An antibody Fv against a Nostoc monooxygenase

The surface covered by this antibody was a helical patch on the antibiotic biosynthesis monooxygenase from Nostoc. It mixed hydrophobic side chains, among them a methionine, a phenylalanine and prolines, with positively charged lysines and an arginine. Everything said here about structures and outcomes came from computational prediction, and none of it was measured.

The target was this sequence: MSSKPITVLVSVRTKPGMEEAYKKELMNVLKHVFAEPNLLNFKVNQNPHDPTRFMFYETWADKNDFETAQLNRPYRKPYLKRTKNLLAEPSQWTIWETILSLKTN

The starting heavy and light chains were these: VH: EVQLLESGGGLVQPGGSLRLSCAASGFTFSDALLSWVRQAPGKGLEWVSAIFANFDSAYYADSVKGRFTISRDNSKNTLYLQMNSLRAEDTAVYYCAKFDIKLEAIAFWGQGTLVTVSS VL: DIQMTQSPSSLSASVGDRVTITCRASQSVSDYLNWYQQKPGKAPKLLIYAANKLQSGVPSRFSGSGSGTDFTLTISSLQPEDFATYYCQQDLYSPLTFGQGTKVEIK

Structure prediction before any mutation:
């Protein structure tokens, strides 16, 4: 069985005062990410009590594609270079498999 | 079908201000990535600014940064460009443009509105 | 910023000619390269995206090739409606940048 969907949680913390600069770089990369055929969902969240903190909730159709192809896309290189000095720490991410889901109308 | 209609162009003195509007239809406005692209008379195309309509931040060309502000009103399906501290080199036809996510390219353009900055 | 240099800046050709326009990026843009056609007094029209993919409704006489830094737009048999200015445009780096344009005129 090749593709189980995965959930990726990304944690980002900017340096104080760099939130708007970071959002601009995020917009530039997300226009390419949103075109990815294996992307199922992508949410950008910002902590309302600490605006330096962002969390991305991402769902991808295929773990192997995510780990091998998605992270190596050429469009990620400008983003990584330009955001390096905007972040207080390296971004962190974890991969999860969904074991229960409830959809409400 | 996608339709984009610019308005608000005109003659303005250097240092003045002008606000351009782009009325949009034929797509879900709040999901769109929208841009302003300009063309000086007899010259090539220059990208000016872009915004996702559902995001609170935007990107600007260095030539306009600090002077121009892109914004939108999702209830009116309208994109704006506020232009302050206008200079002669801002004289151009300004196009409203829509990025097509699947193509990863600007695929739809309005007819443009002329801004002339002259004494 | 990525500089996009087109060649030639203008050319004259007859109906039926094969026309080739080149575009060079100052650094690699992978395949994030688009071609636009613009007629006088009109908005640009997307012809080619992703270096070599034809936009819906564009005639098959148009084709694109290249990757990295060197790209080509080809019109295999020029038609009267193809007299226009053509622009390449990269979309890997912000700001998005255009070539200076190539004007194709009737001989």
């Amino acid at each position: 069985m090749s593709s189980k969907p995965i959930t990726v949680l990304v944690s980002v913390r900017t340096k104080p005062g760099m939130e708007e600069a970071y959002k601009k770089e995020l917009m530039n990369v997300l226009k390419h990410v949103f075109a990815e055929p294996n992307l199922l969902n992508f949410k950008v969240n910002q902590n309302p009590h600490d605006p330096t903190r962002f969390m991305f909730y991402e769902t991808w159709a295929d773990k192997n594609d995510f780990e091998t192809a998605q992270l190596n896309r050429p469009y990620r290189k400008p983003y990584l270079k330009r955001t390096k000095n905007l972040l207080a720490e390296p971004s962190q991410w974890t991969i999860w498999e969904t074991i229960l889901s409830l959809k409400t109308n | 079908e996608v339709q984009l209609l610019e308005s608000g162009g005109g003659l303005v003195q250097p240092g003045g201000s002008l606000r351009l509007s782009c009325a949009a239809s034929g797509f879900t406005f709040s999901d769109a990535l929208l841009s302003w692209v300009r063309q000086a008379p007899g010259k090539g195309l220059e990208w000016v600014s872009a915004i996702f309509a559902n995001f609170d931040s935007a990107y600007y060309a260095d030539s306009v940064k600090g002077r121009f502000t892109i914004s939108r009103d999702n209830s009116k399906n309208t994109l704006y460009l506020q232009m302050n501290s206008l200079r002669a080199e801002d004289t151009a036809v300004y196009y409203c443009a829509k990025f097509d996510i699947k193509l990863e390219a600007i695929a739809f353009w309005g007819q443009g509105t002329l801004v002339t900055v002259s004494s | 910023d990525i500089q996009m240099t087109q060649s030639p800046s203008s050319l004259s050709a007859s109906v039926g000619d094969r026309v080739t326009i080149t575009c060079r990026a100052s650094q690699s843009v992978s395949d994030y390269l688009n071609w636009y056609q613009q007629k006088p007094g009109k908005a640009p029209k997307l012809l080619i995206y992703a270096a070599n993919k034809l936009q819906s409704g564009v005639p098959s006489r148009f084709s694109g090739s290249g990757s990295g830094t060197d790209f080509t737009l080809t019109i295999s048999s020029l038609q009267p409606e193809d007299f226009a200015t053509y622009y390449c445009q990269q979309d890997l780096y912000s700001p998005l940048t255009f070539g200076q344009g190539t004007k194709v005129e009737i001989k």

Residues are numbered sequentially along each chain, without an antibody numbering scheme. At the start, the heavy chain lay over the target from Lys23 to Ala35, while the light chain shared part of that stretch and reached across to Pro74, Tyr75, Pro78 and Arg82. Each candidate was made from the best design so far, the baseline, and compared with it.

Candidate 1. Between heavy Phe52Met and the baseline, the better predicted binder was the baseline, by far. The phenylalanine, in CDR-H2, had nestled against target Met27, Leu30, Lys31 and Phe34, and with methionine the complex could not be modelled reliably. Methionine is also hydrophobic, so this patch seemed to need something more, perhaps a broad, rigid ring.

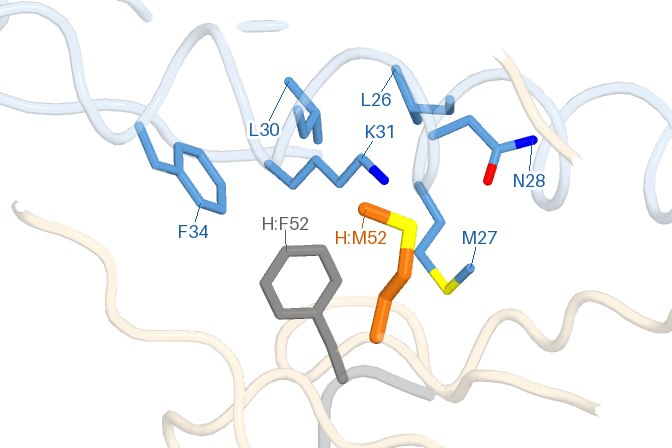
Heavy Phe52Met is laid onto the earlier pose near target Met27, Leu30, Lys31 and Phe34, with the old side chain gray, the new one orange and the target blue. The close-ups each come from a single predicted structure, whose polar contacts are dashed; the text goes by what most predictions agree on, which may be fewer bonds.

Candidate 2. With heavy Ser57Asp, predicted affinity sank far below the baseline. This CDR-H2 serine had rested against target Lys23, and the variant found no convincing placement. An acid near a lysine sounds attractive, but heavy Asp56 already formed a salt bridge with it, and a second negative charge may have repelled the first.

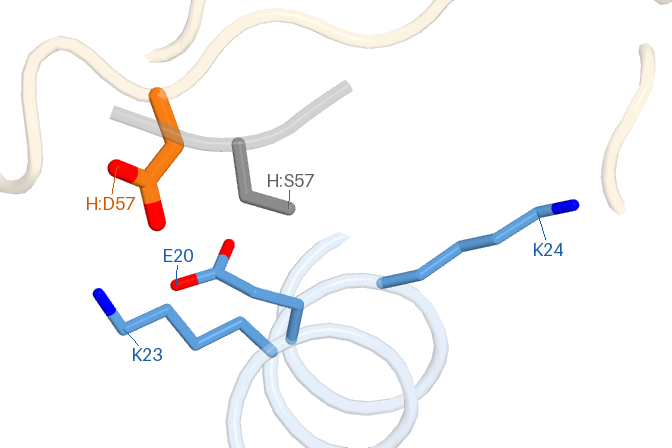
Heavy Ser57Asp is shown with target Glu20, Lys23 and Lys24.

Candidate 3. The outcome of heavy Ala50Leu was a large predicted loss of binding. The alanine, in CDR-H2, had only grazed target Met27. No dependable structure emerged to show what leucine did, though its bulk may have crowded the neighbouring binder residues.

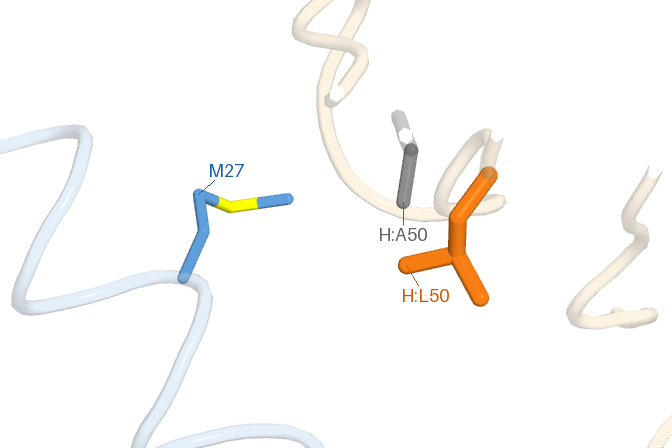
Heavy Ala50Leu is shown with target Met27.

Candidate 4. Built into the baseline, heavy Leu33Ile loosened predicted binding. The CDR-H1 leucine had leaned on target Lys31, whereas the variant's position on the target was uncertain. Isoleucine is the same size but branches closer to the backbone, so shape probably mattered here.

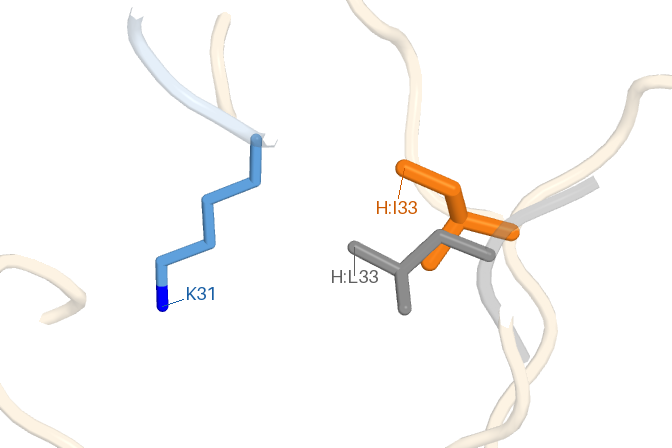
Heavy Leu33Ile is shown with target Lys31.

Candidate 5. Of light Tyr32Val and the baseline, the baseline was expected to bind much better. In CDR-L1, the tyrosine had lain against the rings of target His32 and Tyr75. The valine variant gave no trustworthy complex, plausibly because so short a side chain could not cover those rings.

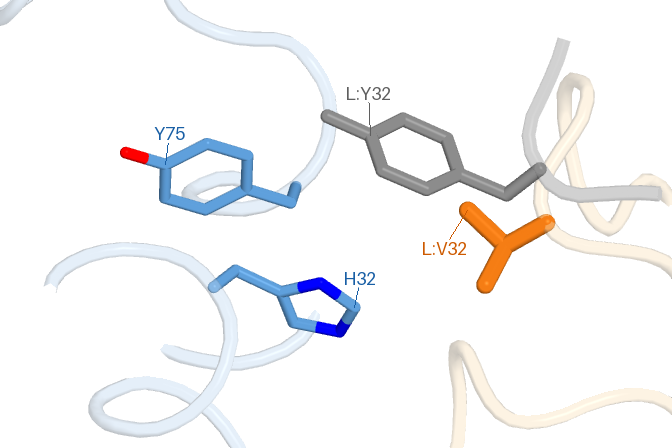
Light Tyr32Val is shown with target His32 and Tyr75.

Candidate 6. For light Leu92Ser, computed affinity fell far beneath the baseline. The CDR-L3 leucine had covered target Pro74 and Tyr75, and with serine the binding mode was unresolved. A small polar group presumably made a poor partner for those largely nonpolar rings.

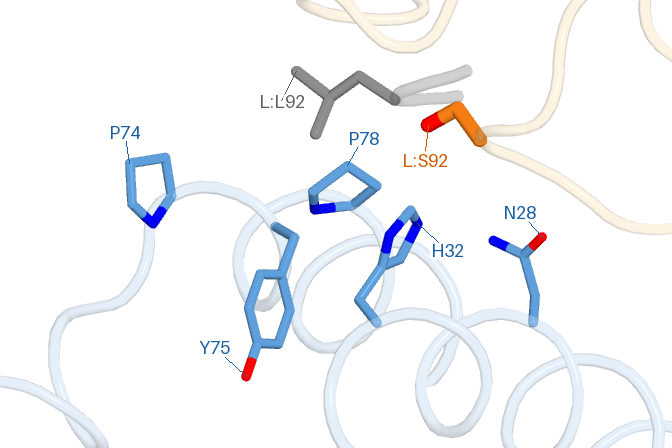
Light Leu92Ser is shown with target Asn28, His32, Pro74, Tyr75 and Pro78.

Candidate 7. Heavy Phe55Ile resulted in a steep loss of modelled binding. This CDR-H2 phenylalanine had spanned target Lys23 and Met27, and the variant could not be placed with confidence. A flat ring may have suited those long, flexible side chains better than a compact, branched one did.

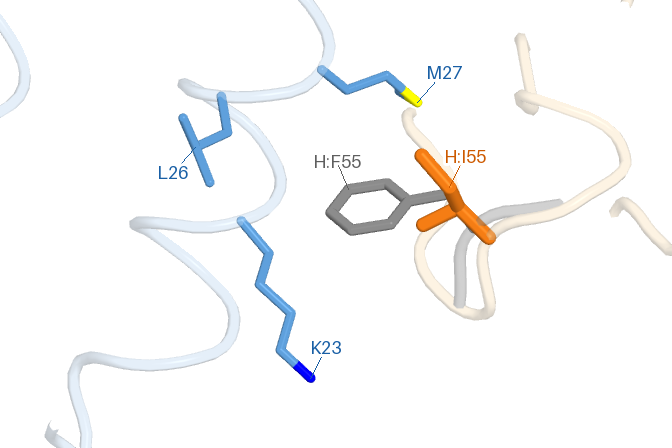
Heavy Phe55Ile is shown with target Lys23, Leu26 and Met27.

Candidate 8. Introduced into the baseline, light Ser30Lys greatly weakened predicted binding. The CDR-L1 serine had sat against target Pro74, and no reliable contacts could be assigned to the lysine. Its length, or its positive charge near target Arg73, might have been responsible.

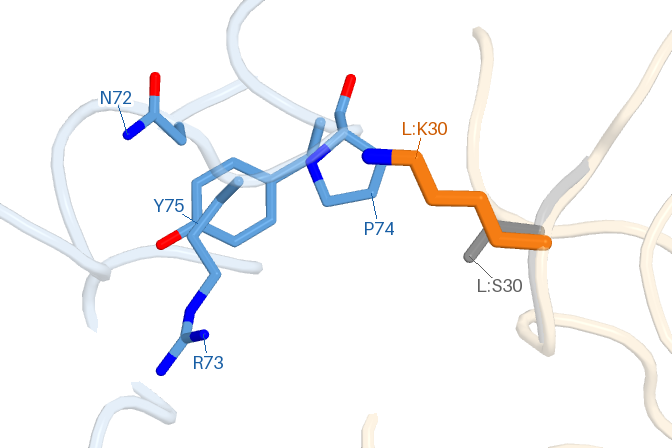
Light Ser30Lys is laid onto the earlier pose near target Asn72, Arg73, Pro74 and Tyr75.

Candidate 9. Between heavy Phe52Trp and the baseline, the better predicted binder was the variant, which became the new baseline. Tryptophan still pressed against target Met27, Lys31 and Phe34, though no longer Leu30 in this model, and added a hydrogen bond to the Met27 backbone. Elsewhere, light Leu92 traded target Pro74 for Pro78, and heavy Tyr59 let go of target Asn28. The indole probably helped by keeping the aromatic face that methionine lacked while supplying a hydrogen-bond donor that phenylalanine lacked.

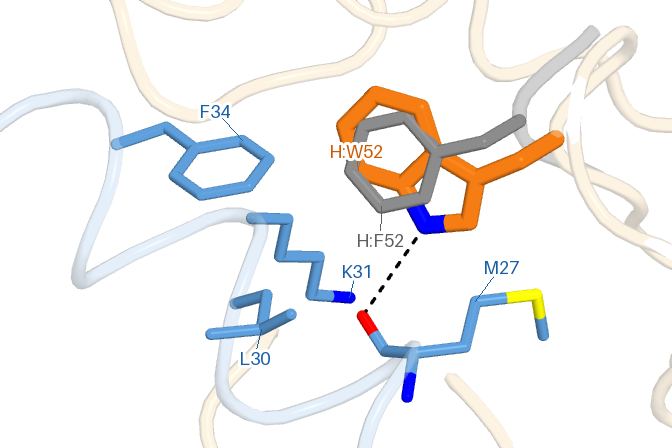
Heavy Phe52Trp is shown with target Met27, Leu30, Lys31 and Phe34.

Candidate 10. With heavy Ala58Gln, expected affinity stayed about level with the baseline, and the substitution was not kept. Both residues at this CDR-H2 position merely brushed target Lys24 and Met27, so the longer side chain apparently found nothing to hold. A backbone hydrogen bond appeared between light Leu92 and target Asn28, without evident benefit.

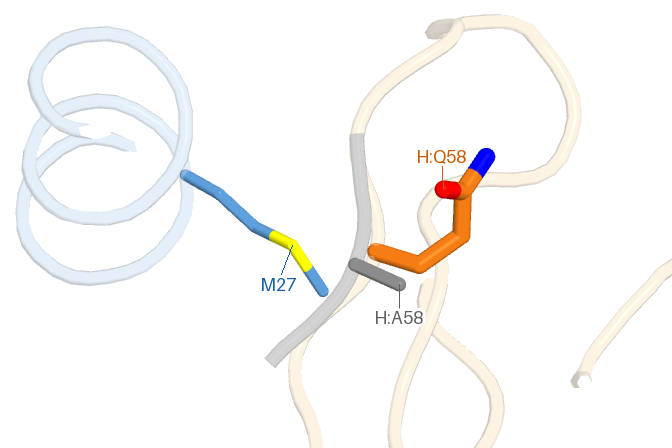
Heavy Ala58Gln is shown with target Met27.

Candidate 11. The outcome of light Tyr93Met was a large loss of computed binding. The CDR-L3 tyrosine had rested on target Pro78 and Arg82, and methionine left no credible arrangement of the complex. An aromatic ring can stack on proline and attract arginine's charge, and a flexible, nonpolar chain may have offered little in exchange.

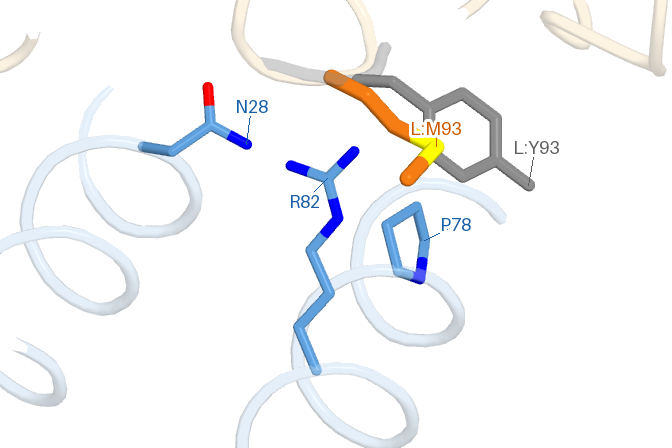
Light Tyr93Met is laid onto the earlier pose near target Asn28, Pro78 and Arg82.

Candidate 12. Placed in the baseline, light Tyr93Asp tightened predicted binding and was carried forward alongside heavy Trp52. Aspartate kept the contact with target Pro78 and formed a salt bridge with Arg82. Light Leu92 gained a backbone hydrogen bond with target His32 and lost touch with Pro78, while light Ser94 lost its backbone hydrogen bond with Arg82. The ring thus seemed dispensable when a complementary charge took its place.

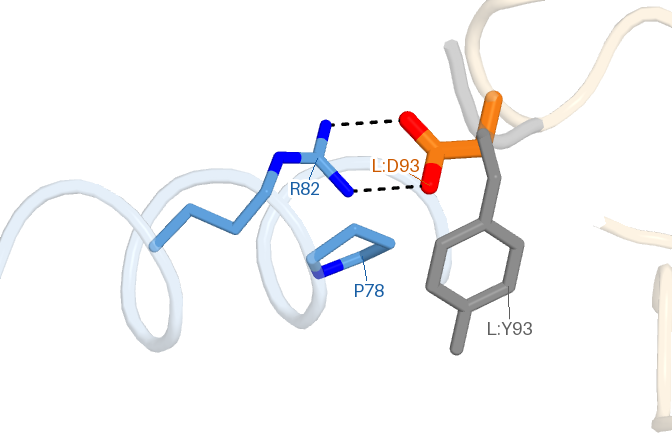
Light Tyr93Asp is shown with target Pro78 and Arg82.

Candidate 13. Light Tyr32Val came up again, and between it and the updated baseline, the baseline was predicted to bind better. This time the contacts could be read: tyrosine lay against target His32, while valine scarcely reached it. That supported the idea that valine was too short for this position.

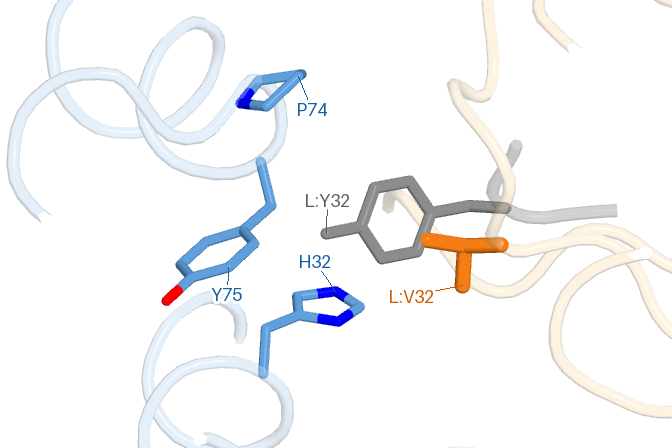
Light Tyr32Val is shown with target His32, Pro74 and Tyr75.

Candidate 14. With heavy Ala58Gly, modelled affinity rose above the baseline, and the substitution was kept. Alanine had skimmed target Lys24 and Met27, and glycine made no consistent contact, so the contacts did not explain the gain. Since glutamine had changed little, side-chain size seemed a less likely cause than glycine's backbone freedom, which may have let CDR-H2 settle more comfortably.

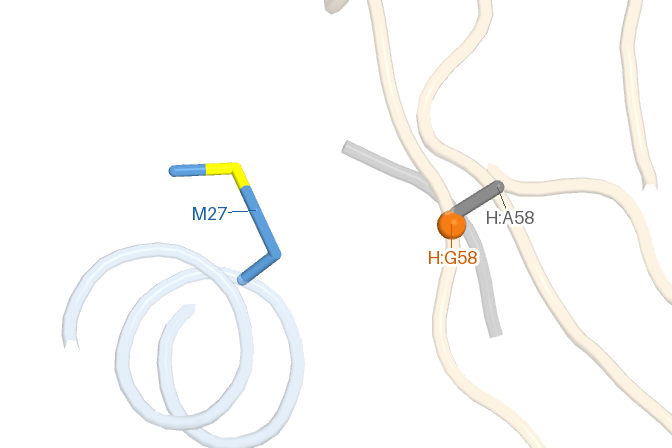
Heavy Ala58Gly is shown with target Met27.

Candidate 15. Heavy Ala32Ser brought no real change in predicted binding, and the baseline stood. Neither residue at this CDR-H1 position kept in touch with the target, so the added hydroxyl presumably had no partner there.

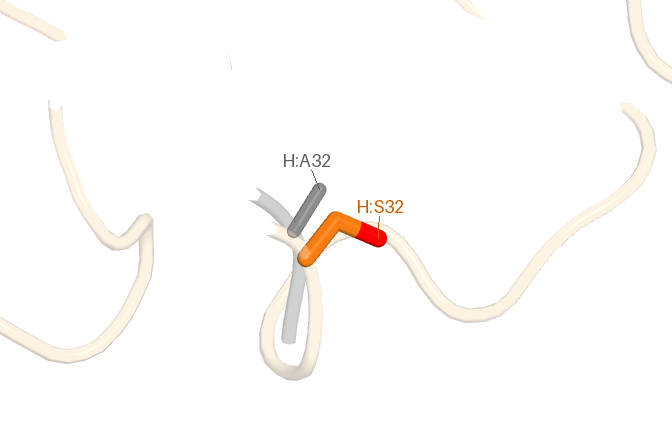
Heavy Ala32Ser is shown with no target residue close enough to be drawn.

Candidate 16. Engineered into the baseline, heavy Ile101Trp sharply loosened predicted binding. The CDR-H3 isoleucine had fitted against target Phe34 and Ala35. Tryptophan touched both and reached Lys31 as well, but the antibody shifted on the target, and heavy Trp52 lost its hydrogen bond to the Met27 backbone. The extra bulk apparently bought a local contact at the expense of the overall fit.

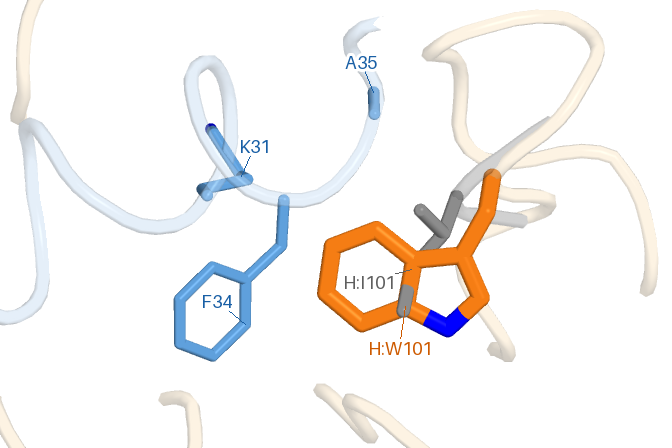
Heavy Ile101Trp is shown with target Lys31, Phe34 and Ala35.

Candidate 17. Of light Asp93Leu and the baseline, the baseline was by far the better computed binder. Aspartate had touched target Pro78 and paired with Arg82, whereas leucine yielded no well-defined complex. Like methionine, leucine offered neither a negative charge nor an aromatic ring, which probably left the arginine without a suitable partner.

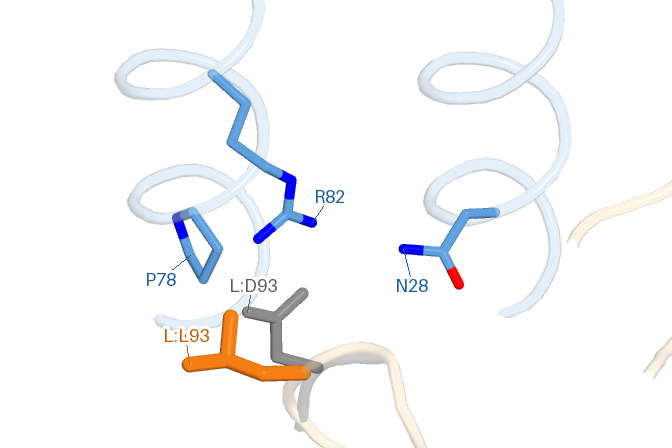
Light Asp93Leu is laid onto the earlier pose near target Asn28, Pro78 and Arg82.

The best design overall was candidate 14, carrying heavy Phe52Trp + heavy Ala58Gly + light Tyr93Asp. It was predicted to bind far better than the starting antibody, although its interface was modelled with only moderate confidence.

Its chains were these: VH: EVQLLESGGGLVQPGGSLRLSCAASGFTFSDALLSWVRQAPGKGLEWVSAIWANFDSGYYADSVKGRFTISRDNSKNTLYLQMNSLRAEDTAVYYCAKFDIKLEAIAFWGQGTLVTVSS VL: DIQMTQSPSSLSASVGDRVTITCRASQSVSDYLNWYQQKPGKAPKLLIYAANKLQSGVPSRFSGSGSGTDFTLTISSLQPEDFATYYCQQDLDSPLTFGQGTKVEIK

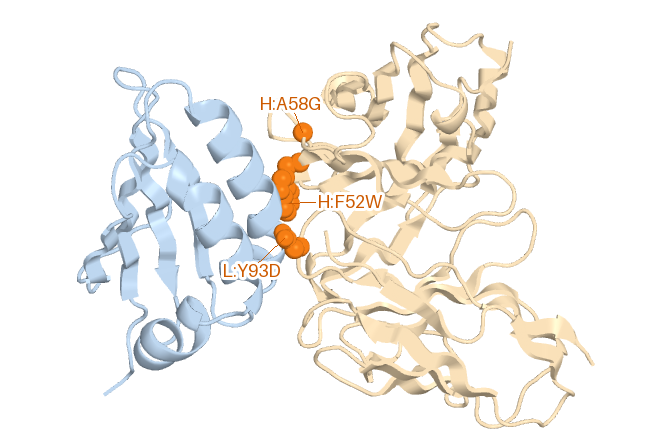
The whole final complex is shown with the target pale blue, the binder pale orange and the side chains that differ from the start as orange spheres.

So what did this target want from a binder? On the heavy chain, the predictions favored tryptophan at 52, which in the final model covered target Met27, Leu30, Lys31 and Phe34 and hydrogen-bonded to the Met27 backbone. Around it they favored phenylalanine at 55 over target Lys23 and Met27, leucine at 33 against Lys31, the moderately sized isoleucine at 101 against Phe34 and Ala35, and glycine at 58.

On the light chain, they favored tyrosine at 32 against target His32 and Tyr75, hydrophobic leucine at 92 over Pro74 and Tyr75, and aspartate at 93 opposite Arg82. Light Asp91 also paired with target Lys31, and light Ser94 and heavy Glu104 hydrogen-bonded to target Asn28 and His32 respectively, but those positions were never varied.

The predictions argued against replacing the interface rings at heavy 52, heavy 55 and light 32 with aliphatic side chains, and against methionine or leucine at light 93. They also disfavored added bulk at heavy 50 and 101, isoleucine at heavy 33, serine at light 92, aspartate at heavy 57 and lysine at light 30. An added charge improved predicted binding only where it formed a salt bridge with the target.